# Shaping a minibinder against ComG

The target is competence protein ComG from Exiguobacterium, possibly just one domain of it: MIVVTWILGASLFWYTDIERSTERLSRDILAIRFEAHLLVAKANCKAKAAVITRPTGTVSCRPLGSGTTEVEIRLVTGERHKEVIYFDE

The starting design is a 90-residue minibinder: SPEELIKEYLKNYKLDSEEDTVLAVISAEKKGDKVELSLYAVEVEPVEGSKKFKVKSIKLVRKVTIPEKKFKKNFGIEPKNGPVPQDLFN

The site runs along a ComG helix from T22 to A43, with a further patch at R54, P55 and T56. Three binder strands and the binder's second helix meet the helical stretch, while the binder's C-terminal tail reaches the patch. Every structure here is a prediction, and every verdict on binding is computed from those structures rather than measured.

## The binder's sheet and second helix

The first variant swaps L to W at position 37, which is predicted to weaken binding. Binder L37, on the second strand, only grazes target I32, and with tryptophan there the complex cannot be modelled reliably. The large ring may simply not fit.

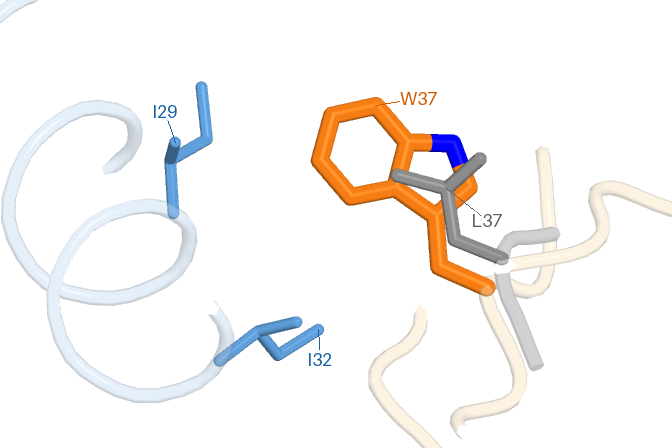
L to W at position 37 near target I29 and I32, with the old side chain gray, the new one orange and target residues blue. The close-ups each come from a single predicted structure, whose polar contacts are dashed; a bond that most other predictions lack is treated as absent in the text.

Swapping N to Q at position 74 leaves predicted binding about the same. Both amides rest against target I29 from the binder's second helix, so the extra methylene seems to add little. The starting design remains the current lead.

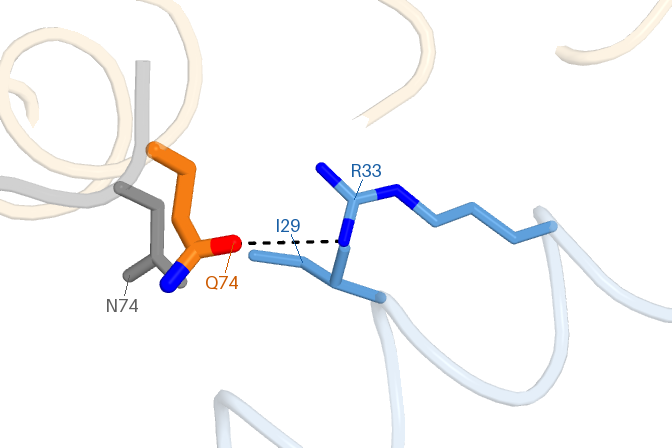
N to Q at position 74, with target I29 and R33.

A to F at position 24, I to L at 26 and L to F at 88 are together predicted to weaken binding. In the current lead, A24 sits against target A36, I26 brushes target I32, and L88 hydrogen-bonds to the target's R33 through a backbone contact. The variant has no dependable docked structure, and this result alone cannot single out a swap.

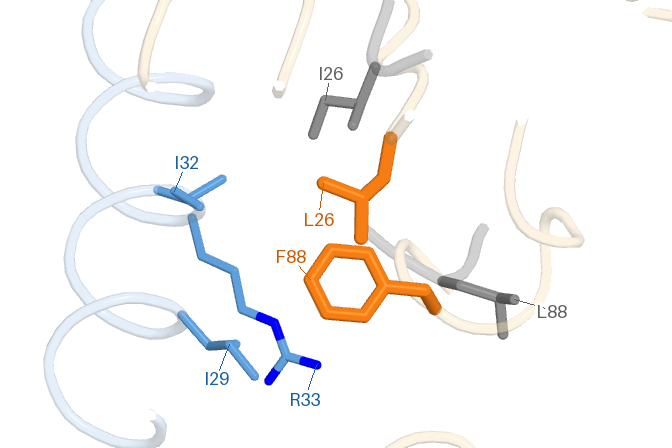
L to F at position 88 and I to L at 26, with target I29, I32 and R33.

On its own, A to F at position 24 is also predicted to weaken binding, again with no trustworthy placement on the target. An alanine facing target A36 suggests a close fit with little room for a phenyl ring. This swap could be enough to explain the previous result.

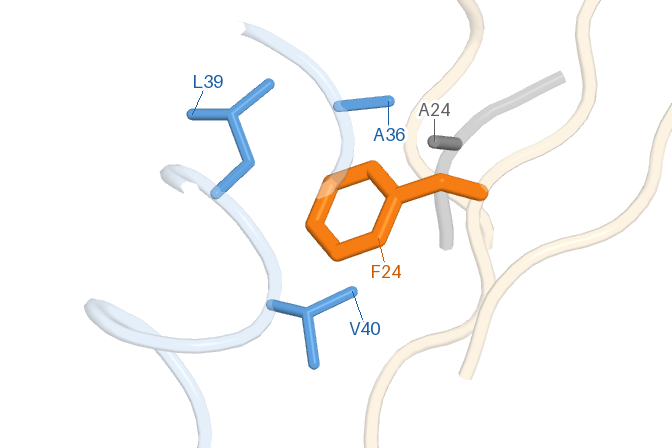
A to F at position 24, with target A36, L39 and V40.

## The loop before the first strand

With D to S at position 16, predicted binding hardly moves. The binder's salt bridge to target R54 disappears, as do backbone hydrogen bonds from its F89 and N90 to target T56, while its E18 picks up target I52. The salt bridge looks dispensable, though the new contact may offset the losses.

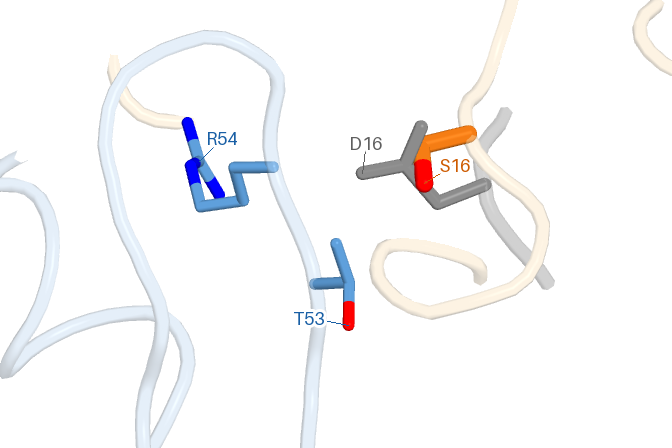
D to S at position 16, with target T53 and R54.

E to T at position 19 makes no real difference to predicted binding. The glutamate skims target N44 and K48, the threonine skims target A43, and binder V61 loses touch with target L39. Position 19 appears peripheral, and neither loop swap is kept.

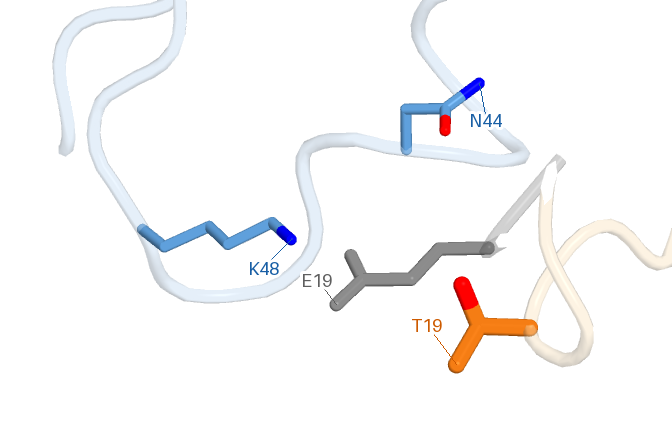
E to T at position 19, with target N44 and K48.

## Along the target helix

V to I at position 64 is predicted to strengthen binding. On the binder's third strand, valine reaches only target D28, whereas isoleucine also meets I29 and I32. It keeps the beta-branching that suits a strand, and its extra carbon probably covers more of this hydrophobic surface. The variant becomes the current lead.

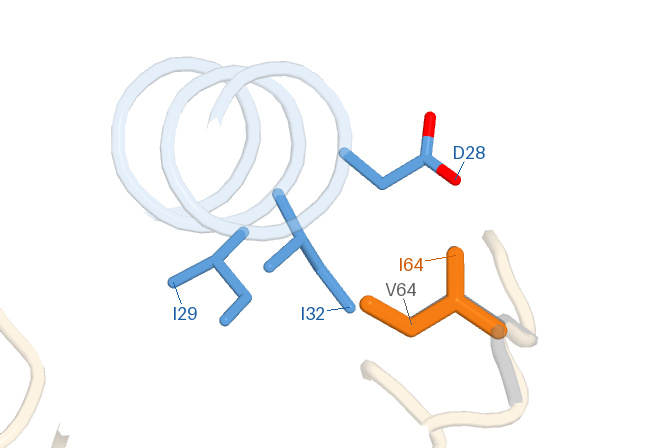
V to I at position 64, with target D28, I29 and I32.

Next come V to I at position 22, A to P at 24 and S to T at 50, jointly predicted to strengthen binding. Binder residue 22 moves its contact from target A43 to target L39, and P24 keeps target A36 while also reaching that leucine. Residue 50 has no consistent target contact in either form, and binder T21 loses a backbone hydrogen bond to target N44. Better coverage of target L39 is a plausible explanation, but no swap is isolated. All three carry forward.

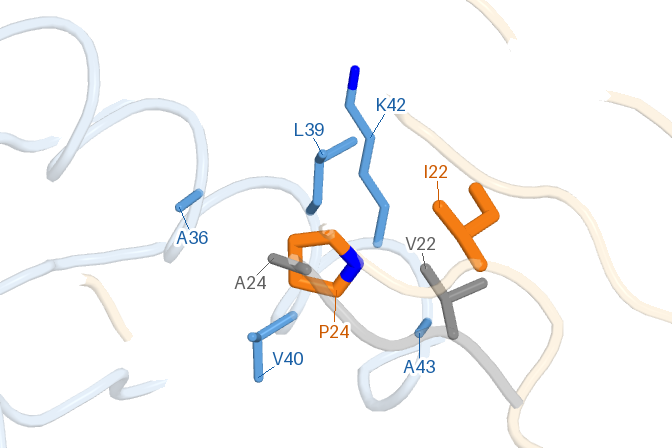
V to I at position 22 and A to P at 24, with target A36, L39, V40, K42 and A43.

Changing K to L at position 70 is predicted to weaken binding. The lysine lies against target L25, and leucine keeps that contact while adding target I29. The contacts don't explain the decline, a reminder that touching more residues is no guarantee of a gain.

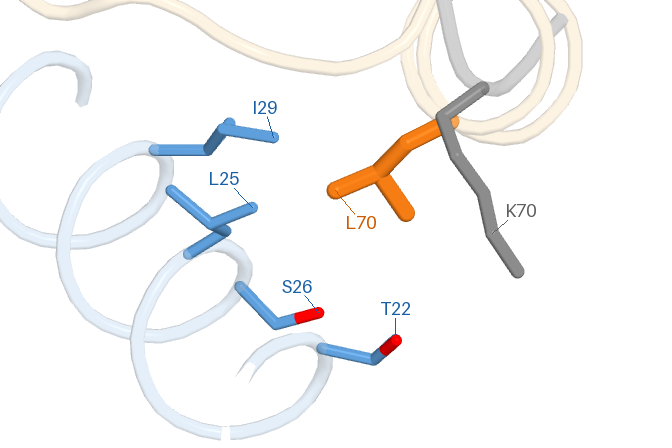
K to L at position 70, with target T22, L25, S26 and I29.

The combination of D to P at position 20, L to E at 39 and P to L at 67 is predicted to weaken binding sharply, and the docking becomes uncertain. Beforehand, binder D20 lightly touches target A43 and N44, and binder P67 meets target L25. Binder L39 nestles among the target's I32, E35, A36 and L39. Burying a carboxylate there, beside another glutamate, is a likely problem, although the other swaps may contribute.

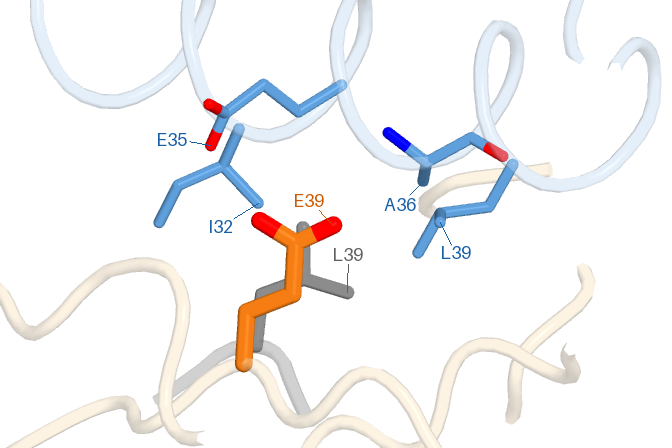
L to E at position 39, with target I32, E35, A36 and L39.

Pairing L to F at position 39 with K to R at 70 is likewise predicted to weaken binding greatly, leaving no reliable model of the complex. Phenylalanine is hydrophobic but may be too bulky for the leucine's place around target A36. Arginine, replacing the lysine beside target L25, cannot be ruled out as a cause. The current lead stands.

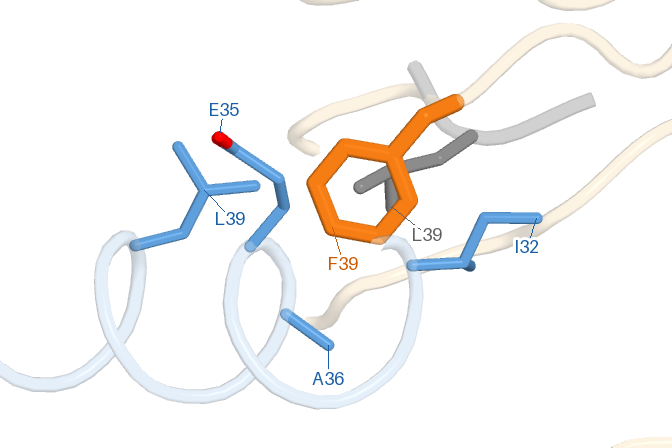
L to F at position 39, with target I32, E35, A36 and L39.

## The tail, the sheet and the second helix

D to A at position 87 is predicted to weaken binding by a large margin. The aspartate leans on target P55, while alanine finds no lasting partner. The binder shifts, with its K70 now hydrogen-bonding to target S26 and touching I29, and its L88 meeting target A36. D87 may help hold the tail, and with it the binder, in position.

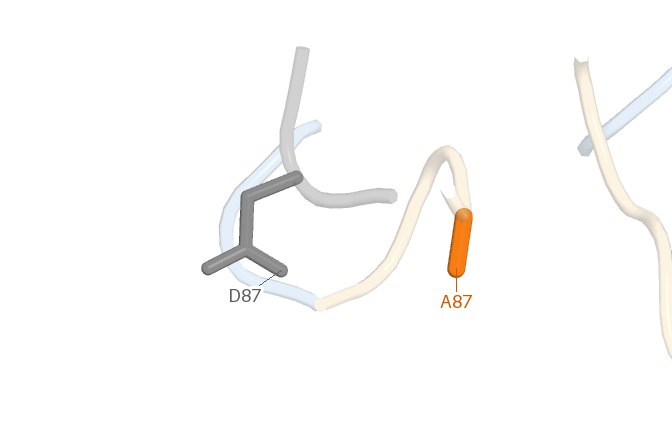
D to A at position 87, with the old binder overlaid on the new pose and no target residue near enough to draw.

Together, I to L at position 26 and Y to F at 40 are predicted to strengthen binding. Where isoleucine only brushes target I32 and A36, leucine settles against I32. Binder residue 40 stays at the fringe of target L39. Elsewhere, binder N74 gains a backbone hydrogen bond to target R33 and binder F89 reaches target A36, while binder L39 lets go of I32. Leucine's shape may fit better, though the swaps are not tested separately. Both enter the current lead.

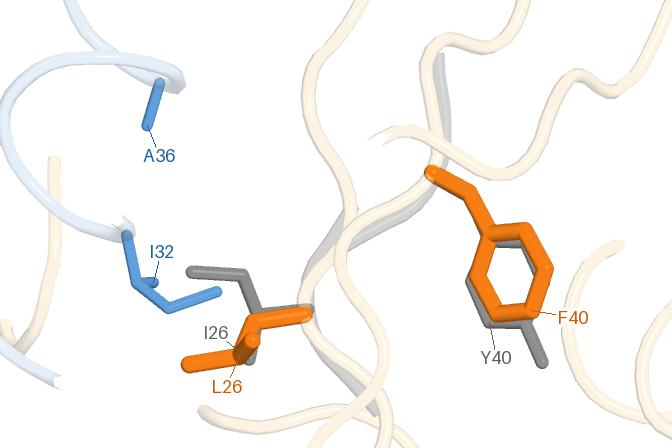
I to L at position 26 and Y to F at 40, with target I32 and A36.

Predicted binding is essentially unchanged by K to S at position 69. Neither side chain engages the target consistently, and the swap is dropped.

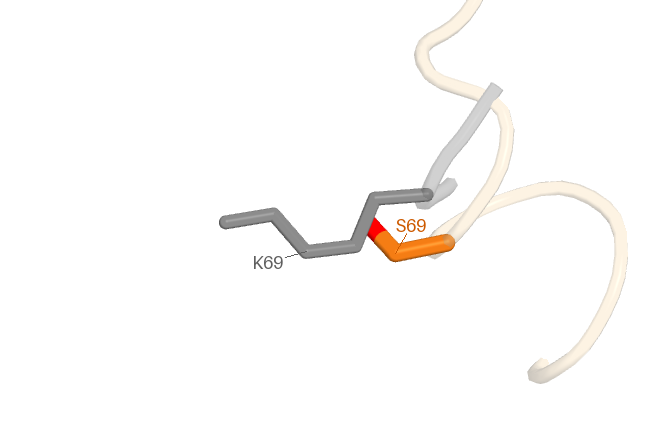
K to S at position 69, with no target residue within drawing range.

Going from L to F at position 26 is predicted to weaken binding severely. The ring touches target A36 as well as I32, and binder L39 gains the target's I32 and L39. However, binder R62 loses target A31, D87 loses target P55, and L88 loses its backbone hydrogen bond to target R33. The added bulk may pry the tail away.

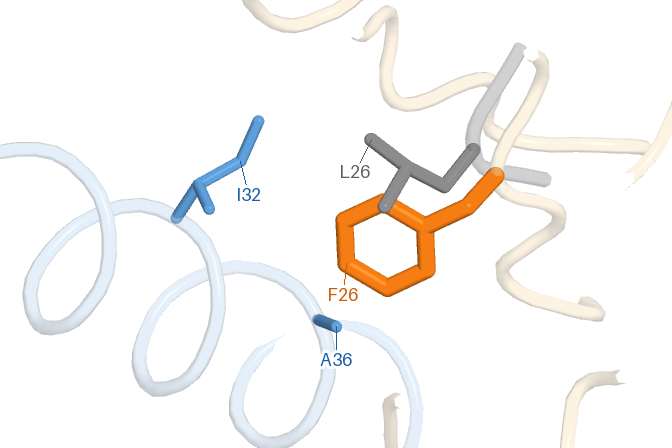
L to F at position 26, with target I32 and A36.

S to V at position 27 is predicted to strengthen binding, and it is kept. Neither residue makes a regular target contact, and binder N90 even loses a backbone hydrogen bond to target R54, so the contacts offer no explanation. Valine favors strands and might stabilize the binder's sheet.

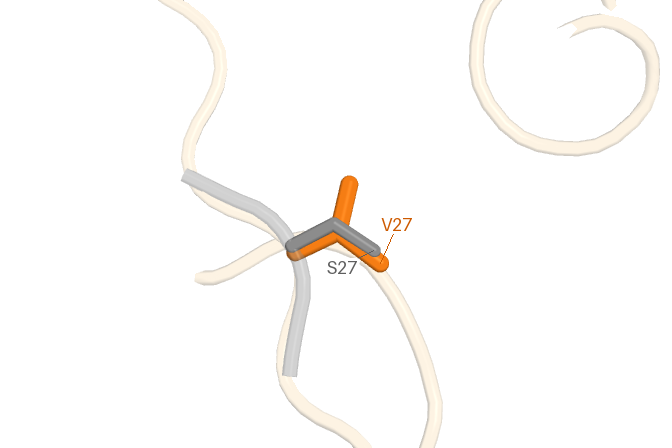
S to V at position 27, with no target residue close enough to show.

## The whole interface

That last variant is the best overall, with a confidently modelled interface and predicted binding far stronger than the starting design's. It carries I22, P24, L26, V27, F40, T50 and I64.

Its sequence is: SPEELIKEYLKNYKLDSEEDTILPVLVAEKKGDKVELSLFAVEVEPVEGTKKFKVKSIKLVRKITIPEKKFKKNFGIEPKNGPVPQDLFN

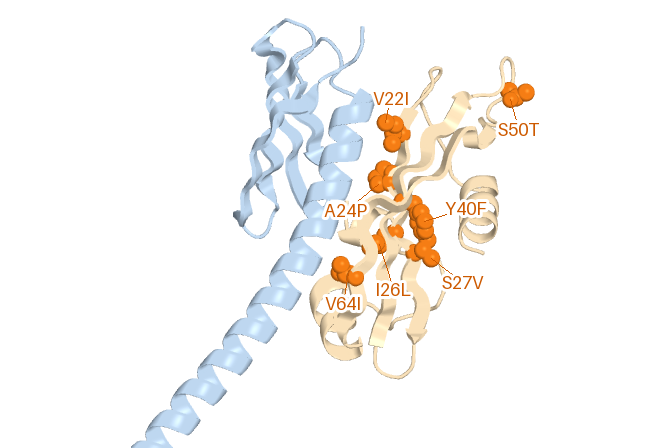
The final complex, with the target pale blue, the binder pale orange and side chains that differ from the start as orange spheres.

The predictions favor compact or medium-sized nonpolar side chains along the ComG helix. Binder I64 covers target D28, I29 and I32, and is the clearest single gain at the interface. Binder L26 meets target I32, P24 and L39 meet target A36, and I22, P24 and A41 gather around target L39.

Around this core, the favored design keeps I66, P67 and K70 against target L25, and an untested salt bridge from R62 to target E35. Its tail holds D87 against target P55 and makes backbone hydrogen bonds to target R33 and T56. Binder positions 16, 19, 69 and 74 tolerate the polar swaps tried.

The predictions argue against large aromatic rings at binder positions 24, 26 and 37, leucine at 70 and alanine at 87. Charge or extra bulk at binder position 39 also looks risky, though that evidence comes only from combined swaps.